Client: The target is H/ACA ribonucleoprotein complex subunit 2.

Target sequence: MSNTLISNESVHNSEVEEEEEEINAKIFPLASPELTNQILDVIQRATVYRQLKRGANEAVKSLHKGISELVVLAADAKPLEIISHIPLVCEDKNTPYVYVRSKMALGRACGISRSVIATSIVTKDGSPLETQITELKDLIEQMLI

Starting minibinder: QNLSFEEAAKFMIEAYDKYGQVDLADRLLEIAPKADEKFKKQLEKIVNENPNDPVVLIKRGGELLDEWEEQQ

Predicted complex (target, then binder):
Amino acid sequence: MSNTLISNESVHNSEVEEEEEEINAKIFPLASPELTNQILDVIQRATVYRQLKRGANEAVKSLHKGISELVVLAADAKPLEIISHIPLVCEDKNTPYVYVRSKMALGRACGISRSVIATSIVTKDGSPLETQITELKDLIEQMLI
Amino acid sequence: QNLSFEEAAKFMIEAYDKYGQVDLADRLLEIAPKADEKFKKQLEKIVNENPNDPVVLIKRGGELLDEWEEQQ
Repeated sequence: MSNTLISNESVHNSEVEEEEEEINAKIFPLASPELTNQILDVIQRATVYRQLKRGANEAVKSLHKGISELVVLAADAKPLEIISHIPLVCEDKNTPYVYVRSKMALGRACGISRSVIATSIVTKDGSPLETQITELKDLIEQMLI
Repeated sequence: QNLSFEEAAKFMIEAYDKYGQVDLADRLLEIAPKADEKFKKQLEKIVNENPNDPVVLIKRGGELLDEWEEQQ
């Protein structure tokens, strides 16, 4: 009986599958294309309302200050280790986080033509974005389960 | 090879831009012309001791920039 469950995994016994699983674990959770569009739209709006911190160091500072609502990371950061500590800080602070595929797309959402590897959407009372940010956090929190 | 301050600052600005740490690059570009001798020696130390370590360059470089700005 247990052989059926094991056989599905063993049929794919290759180094390629193990390497993909390790890479996917390093960039979890990764936003779908539809969620990515929603995330980037909110980041663009957050930039306009001055609710966005960009950069790995600024994201970490916002988390330590307790003002971060949501952290967005770029899965194509080179090397990935420059942002790999940020999920751990998010978990310590109970702040949701998510990866998008492209640092260039994240940079464009921030209103610049340069890549951005990490952003933090921060708290602002009375923000017109409160509903959109809450919706995003709910979606992302479901992925982190 | 020990880079001078000017060489180390240029190296680090270019590295930060490549890493996608654009705010660090822009902050260092603004601060470098105004740097005092203490800042210059600390930047040289960070870069010359860690030229191939982007994690350390980002962390220690960011701390150096934060400390300088706090003192202003």

Consultant: All structures and binding effects here are computed, not measured.

Client: Do the binder substitutions D17H and Q21L together tend to improve or spoil binding?

Consultant: They are predicted to spoil it badly. In the starting binder, D17 forms a salt bridge with target R114, while loop residue Q21 hydrogen-bonds to the backbone of target A56 and rests against A56 and I117. The new design cannot be placed reliably on the target. Losing the charge or the hydrogen bond could be responsible, but the two effects cannot be separated.

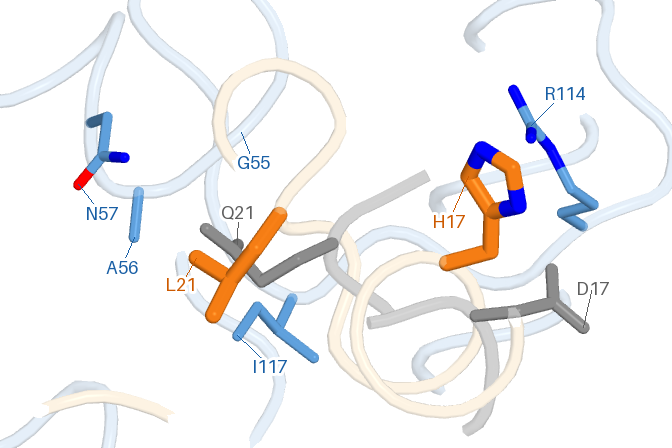
Binder substitutions D17H and Q21L near target A56, R114 and I117, with old side chains gray, new ones orange and target residues blue. Here and below, any dashes link polar atoms that lie close in one sampled model; some don't hold up in repeat predictions, and the text doesn't count them.

Client: Would N52D hurt how the binder sticks?

Consultant: No, the prediction shows no real effect. Neither asparagine nor aspartate at this loop position keeps contact with the target. Binder Q21 loses its packing against target A56, at no evident cost. The starting design remains the incumbent, the best so far and the basis for each new design.

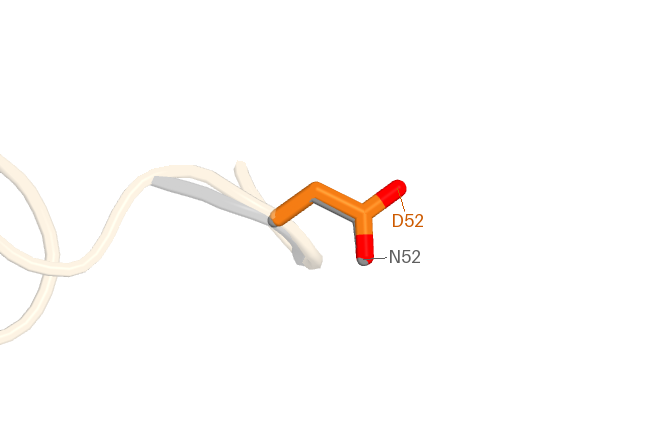
Binder substitution N52D, with no target residue close enough to draw.

Client: Would it bind better or worse after Q21E and A25S?

Consultant: Better, by prediction, so this becomes the incumbent. Where glutamine hydrogen-bonds only to the backbone of target A56, E21 bonds to the backbones of both A56 and N57, and lies against target G55 and A56. A carboxylate is well suited to accepting hydrogen bonds from neighbouring backbone NH groups, which may explain the gain. Binder G20 also gains a backbone-to-backbone bond with target I117, and binder L24 meets target N57, although binder I58 loses its hydrogen bond to that residue. Position 25, in helix 2, only grazes target R114 either way. The contacts point to E21, but the substitutions come together and both carry forward.

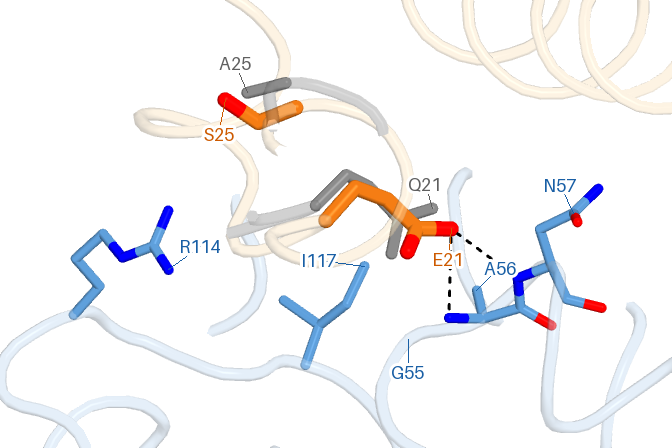
Binder substitutions Q21E and A25S near target G55, A56, N57, R114 and I117.

Client: Classify E21Y with V55E as affinity-enhancing, affinity-reducing or neutral.

Consultant: Affinity-reducing, as modelled. The tyrosine lies against target A56, I82 and I117 and bonds to the I82 backbone, but gives up the glutamate's backbone bonds. Binder D23 takes those over and leaves its salt bridge with target R54. In helix 4, V55 sits against target E81 and I82, whereas E55 hardly reaches them, perhaps repelled by E81. Either substitution could contribute.

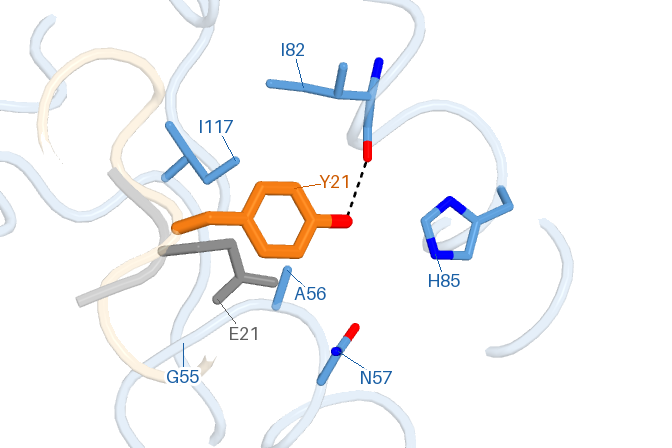
Binder substitution E21Y near target A56, N57, I82 and I117.

Client: Could you tell me whether S25Q tends to improve or spoil binding?

Consultant: It is expected to spoil it. Both side chains merely brush target R114, but binder D17 loses its salt bridge to that arginine, and binder G20 its bond to target I117. The longer side chain may disturb its neighbours, outweighing a new contact between binder P54 and target I82.

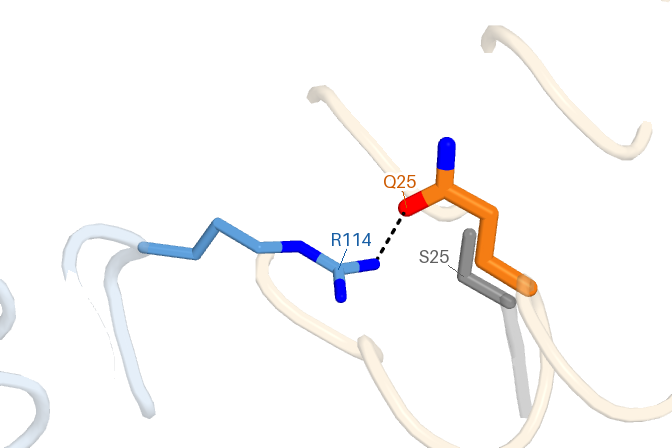
Binder substitution S25Q near target R114.

Client: Would P54Q hurt binding?

Consultant: Yes, it's predicted to hurt. Both residues rest on target P79, so the contacts don't explain the loss. Proline's rigidity may help shape this end of helix 4.

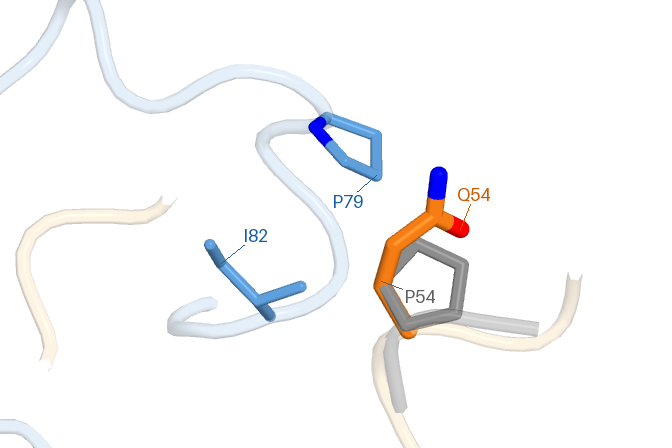
Binder substitution P54Q near target P79 and I82.

Client: Is binding better or worse after D23W and D66Q?

Consultant: Far worse, according to the prediction. D23 in helix 2 lies against target R54 and E58 and forms a salt bridge with R54; tryptophan keeps only the packing on R54. D66 in helix 4 pairs with target K61, which glutamine scarcely touches. Binder E21 also loses its bond to target N57, and binder V22 and L24 lose packing. Removing both charge pairs is a plausible cause, though their shares are unclear.

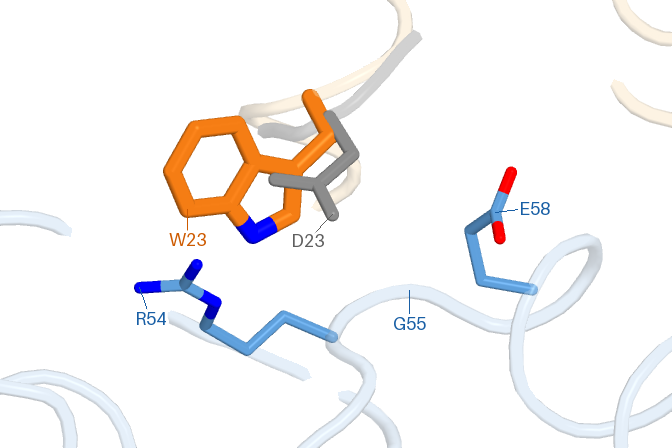
Binder substitution D23W near target R54, G55 and E58.

Client: How would you classify D17Y with D26Q?

Consultant: Strongly affinity-reducing, as computed. In the incumbent, D17 from helix 1 and D26 from helix 2 both form salt bridges with target R114. Tyrosine only leans on the arginine, and glutamine has no lasting target contact. The positive side chain is left without either acidic partner, and aromatic packing seems a poor replacement.

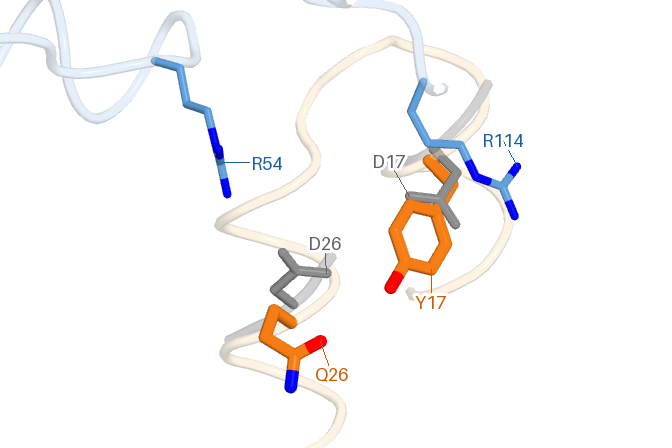
Binder substitutions D17Y and D26Q near target R54 and R114.

Client: Does D66S tend to improve or spoil binding?

Consultant: It is predicted to spoil it. The salt bridge with target K61 becomes a hydrogen bond from serine. As this is the only substitution, it suggests that a neutral polar partner serves the lysine less well than a charged one.

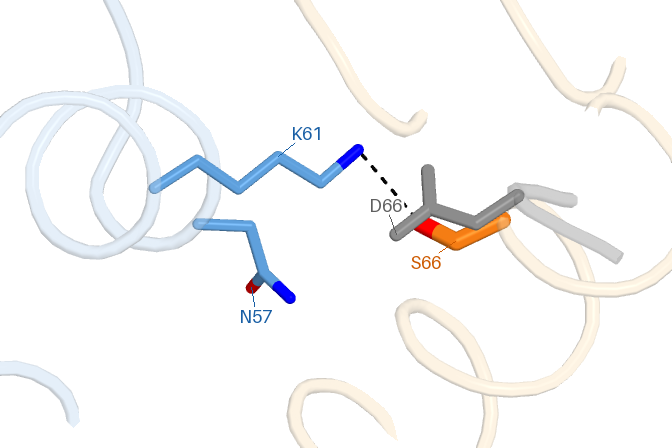
Binder substitution D66S near target N57 and K61.

Client: Would D23W alone hurt how the binder sticks?

Consultant: Yes, it's expected to hurt a great deal. Tryptophan again lies against target R54 without the salt bridge or the contact with target E58, and binder D66 now sits near the like charge of E58. So D23W is enough for a large loss without D66Q. Missing charge, added bulk or both may be to blame.

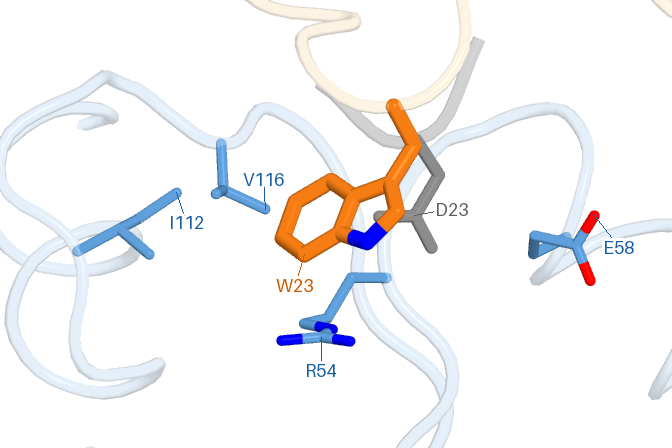
Binder substitution D23W near target R54, E58, I112 and V116.

Client: Would the binder do better or worse with E21F?

Consultant: Much worse, in the prediction. No dependable bound arrangement emerges, so there are no new contacts to read. Phenylalanine's side chain cannot make the glutamate's hydrogen bonds to the backbone of target A56 and N57, which probably help anchor the loop.

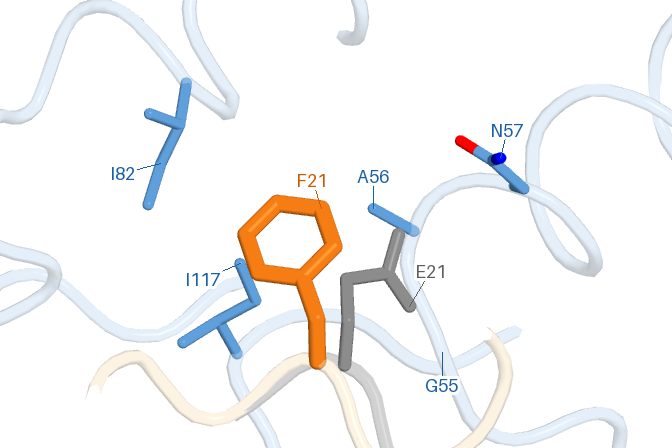
Binder substitution E21F near target G55, A56, N57, I82 and I117.

Client: Is E21Q with D66E affinity-enhancing, affinity-reducing or neutral?

Consultant: Sharply affinity-reducing, as modelled. Q21 touches target I117 and keeps the bond to target A56, but loses the one to N57. E66 retains the salt bridge with target K61, while binder D23 loses its hold on target R54. This fits a preference for glutamate at 21, although the longer acid at 66 may also cost something. Even conservative substitutions can unsettle neighbouring contacts.

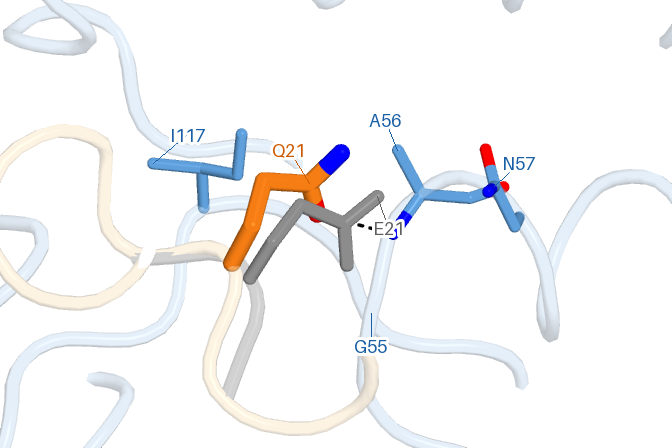
Binder substitution E21Q near target G55, A56, N57 and I117.

Client: Do E21L and V55Y tend to improve or spoil binding?

Consultant: They are predicted to spoil it severely, and the binder's position on the target becomes uncertain. Leucine cannot reproduce the glutamate's hydrogen bonds, and tyrosine may be too large where valine meets target E81 and I82. Neither explanation is isolated here.

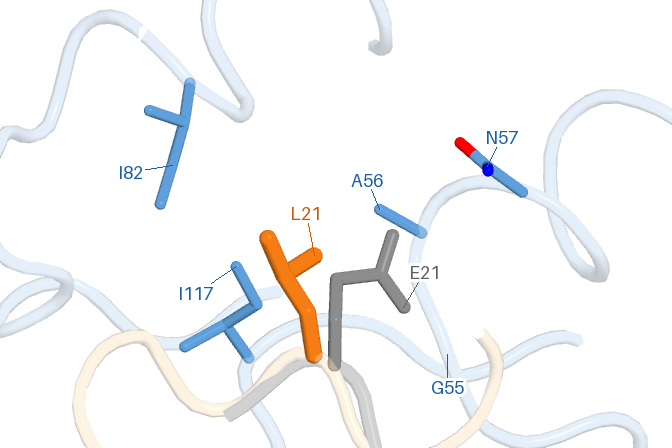
Binder substitution E21L near target G55, A56, N57, I82 and I117.

Client: Would E21W hurt binding?

Consultant: Yes, the predicted harm is large. As with phenylalanine, there is no trustworthy placement. Tryptophan is bulky and has no side-chain oxygen to accept hydrogen bonds, so it seems a poor match for the backbone of target A56 and N57.

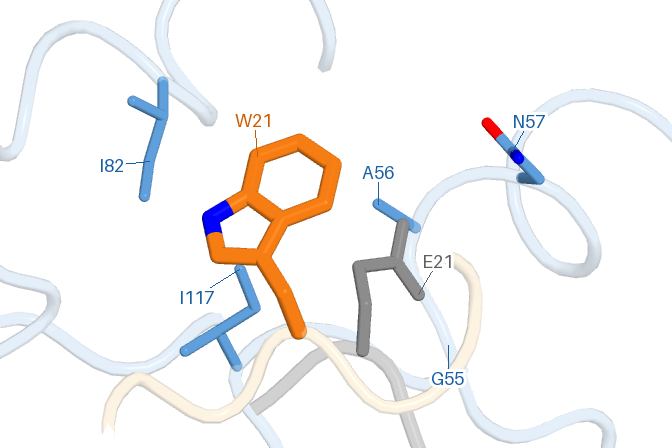
Binder substitution E21W near target G55, A56, N57, I82 and I117.

Client: Better or worse after D17W and L24Q?

Consultant: Worse, as computed. W17 rests against target R114 in place of a salt bridge, and binder D26 loses its bridge to that arginine too. In helix 2, leucine's packing against target N57 gives way to glutamine's faint contact with N57 and E58. Binder Y19 and I58 gain contacts, apparently too little to compensate. Either substitution could account for the decline.

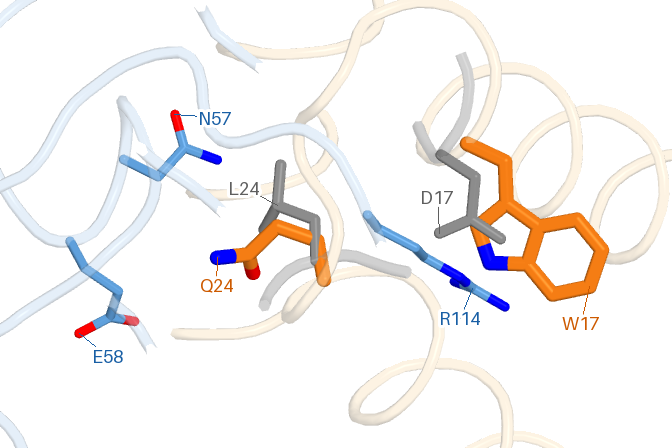
Binder substitutions D17W and L24Q near target N57, E58 and R114.

Client: Classify the E14K design for me.

Consultant: Affinity-enhancing, by prediction. It becomes the incumbent, adding K14 to E21 and S25. Neither glutamate nor lysine at this helix 1 position has a persistent target contact, so the interface offers no explanation. An effect on the binder's own fold or on longer-range electrostatics is only a possibility.

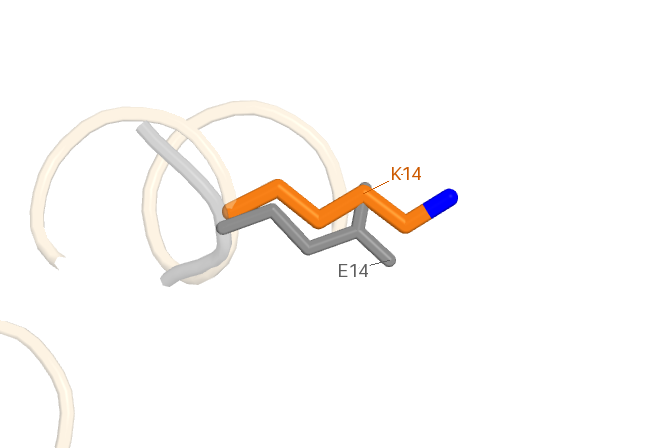
Binder substitution E14K, with no target residue close enough to draw.

Client: Do N2K and A25S's fellow alanine-to-serine change, A15S, tend to improve or spoil binding?

Consultant: They seem to do neither in the prediction. Position 2 in a loop and position 15 in helix 1 make no stable target contact before or after. Binder D26 gains a salt bridge with target R54 without a clear benefit, so the incumbent stays.

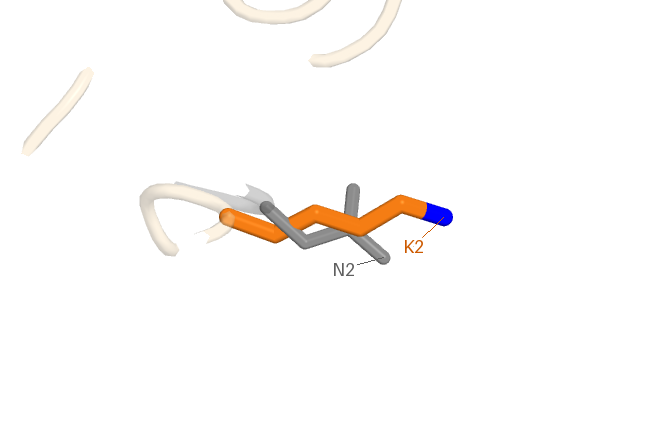
Binder substitution N2K, with no target residue close enough to draw.

Client: Would G20M with I58Y hurt how it sticks?

Consultant: Yes, it's predicted to hurt badly. Methionine in the loop touches target S115 and I117, but glycine's backbone bond to I117 disappears. In helix 4, tyrosine keeps isoleucine's contact with target I82, adds target A56 and N57, and hydrogen-bonds to target H85. Binder Y19 replaces binder P54 against target P79. The loop may need glycine's flexibility, or tyrosine may displace the helix; extra contacts do not guarantee a better fit.

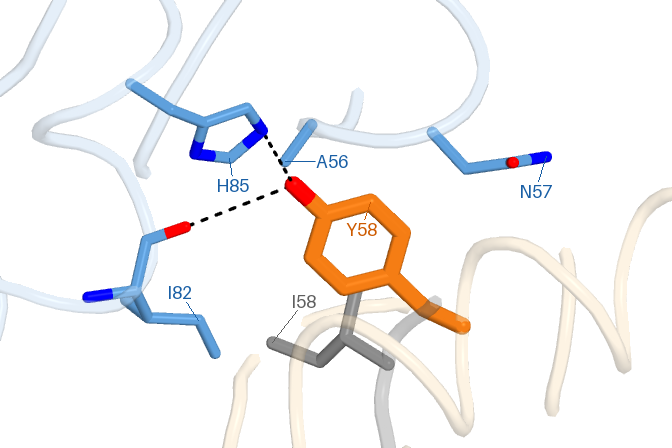
Binder substitution I58Y near target A56, N57, I82 and H85.

Client: Which design comes out best overall?

Consultant: The one carrying E14K, Q21E and A25S. It is predicted to bind far better than the start, and its interface is modelled with confidence.

Final sequence: QNLSFEEAAKFMIKAYDKYGEVDLSDRLLEIAPKADEKFKKQLEKIVNENPNDPVVLIKRGGELLDEWEEQQ

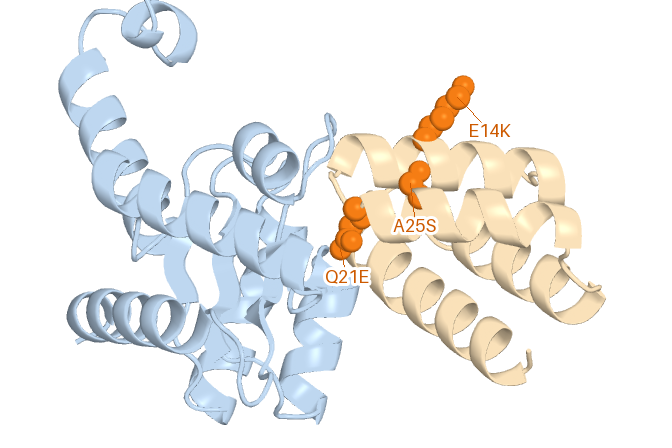
The whole final complex, with the target pale blue, the binder pale orange and the side chains changed by E14K, Q21E and A25S as orange spheres.

Client: What does this target want from a binder?

Consultant: The predictions favor acidic side chains facing its basic ones: binder D17 and D26 at target R114, binder D23 at target R54, and binder D66 at target K61. Binder R27 supplies the reverse pairing with target E58, though no substitution tests it.

In the binder's loop, they favor glutamate at 21 for the backbone of target A56 and N57, beside a glycine at 20 that bonds to the backbone of target I117. Nonpolar packing surrounds these polar contacts: binder V22 meets target R54, I112 and R114, binder L24 meets target N57, binder P54 meets target P79, and binder Y19, V55 and I58 gather around target I82. A small residue at binder position 25 is preferred, as is lysine over glutamate at 14, for reasons the contacts do not reveal.

They disfavor neutralizing the interface aspartates, putting aromatic or greasy side chains at 21, and exchanging P54 for glutamine. Designs with aromatics at 17, 55 or 58 also fare poorly, though each carries a second substitution. Above all, the predictions argue against trading a salt bridge or a backbone hydrogen bond for bulk.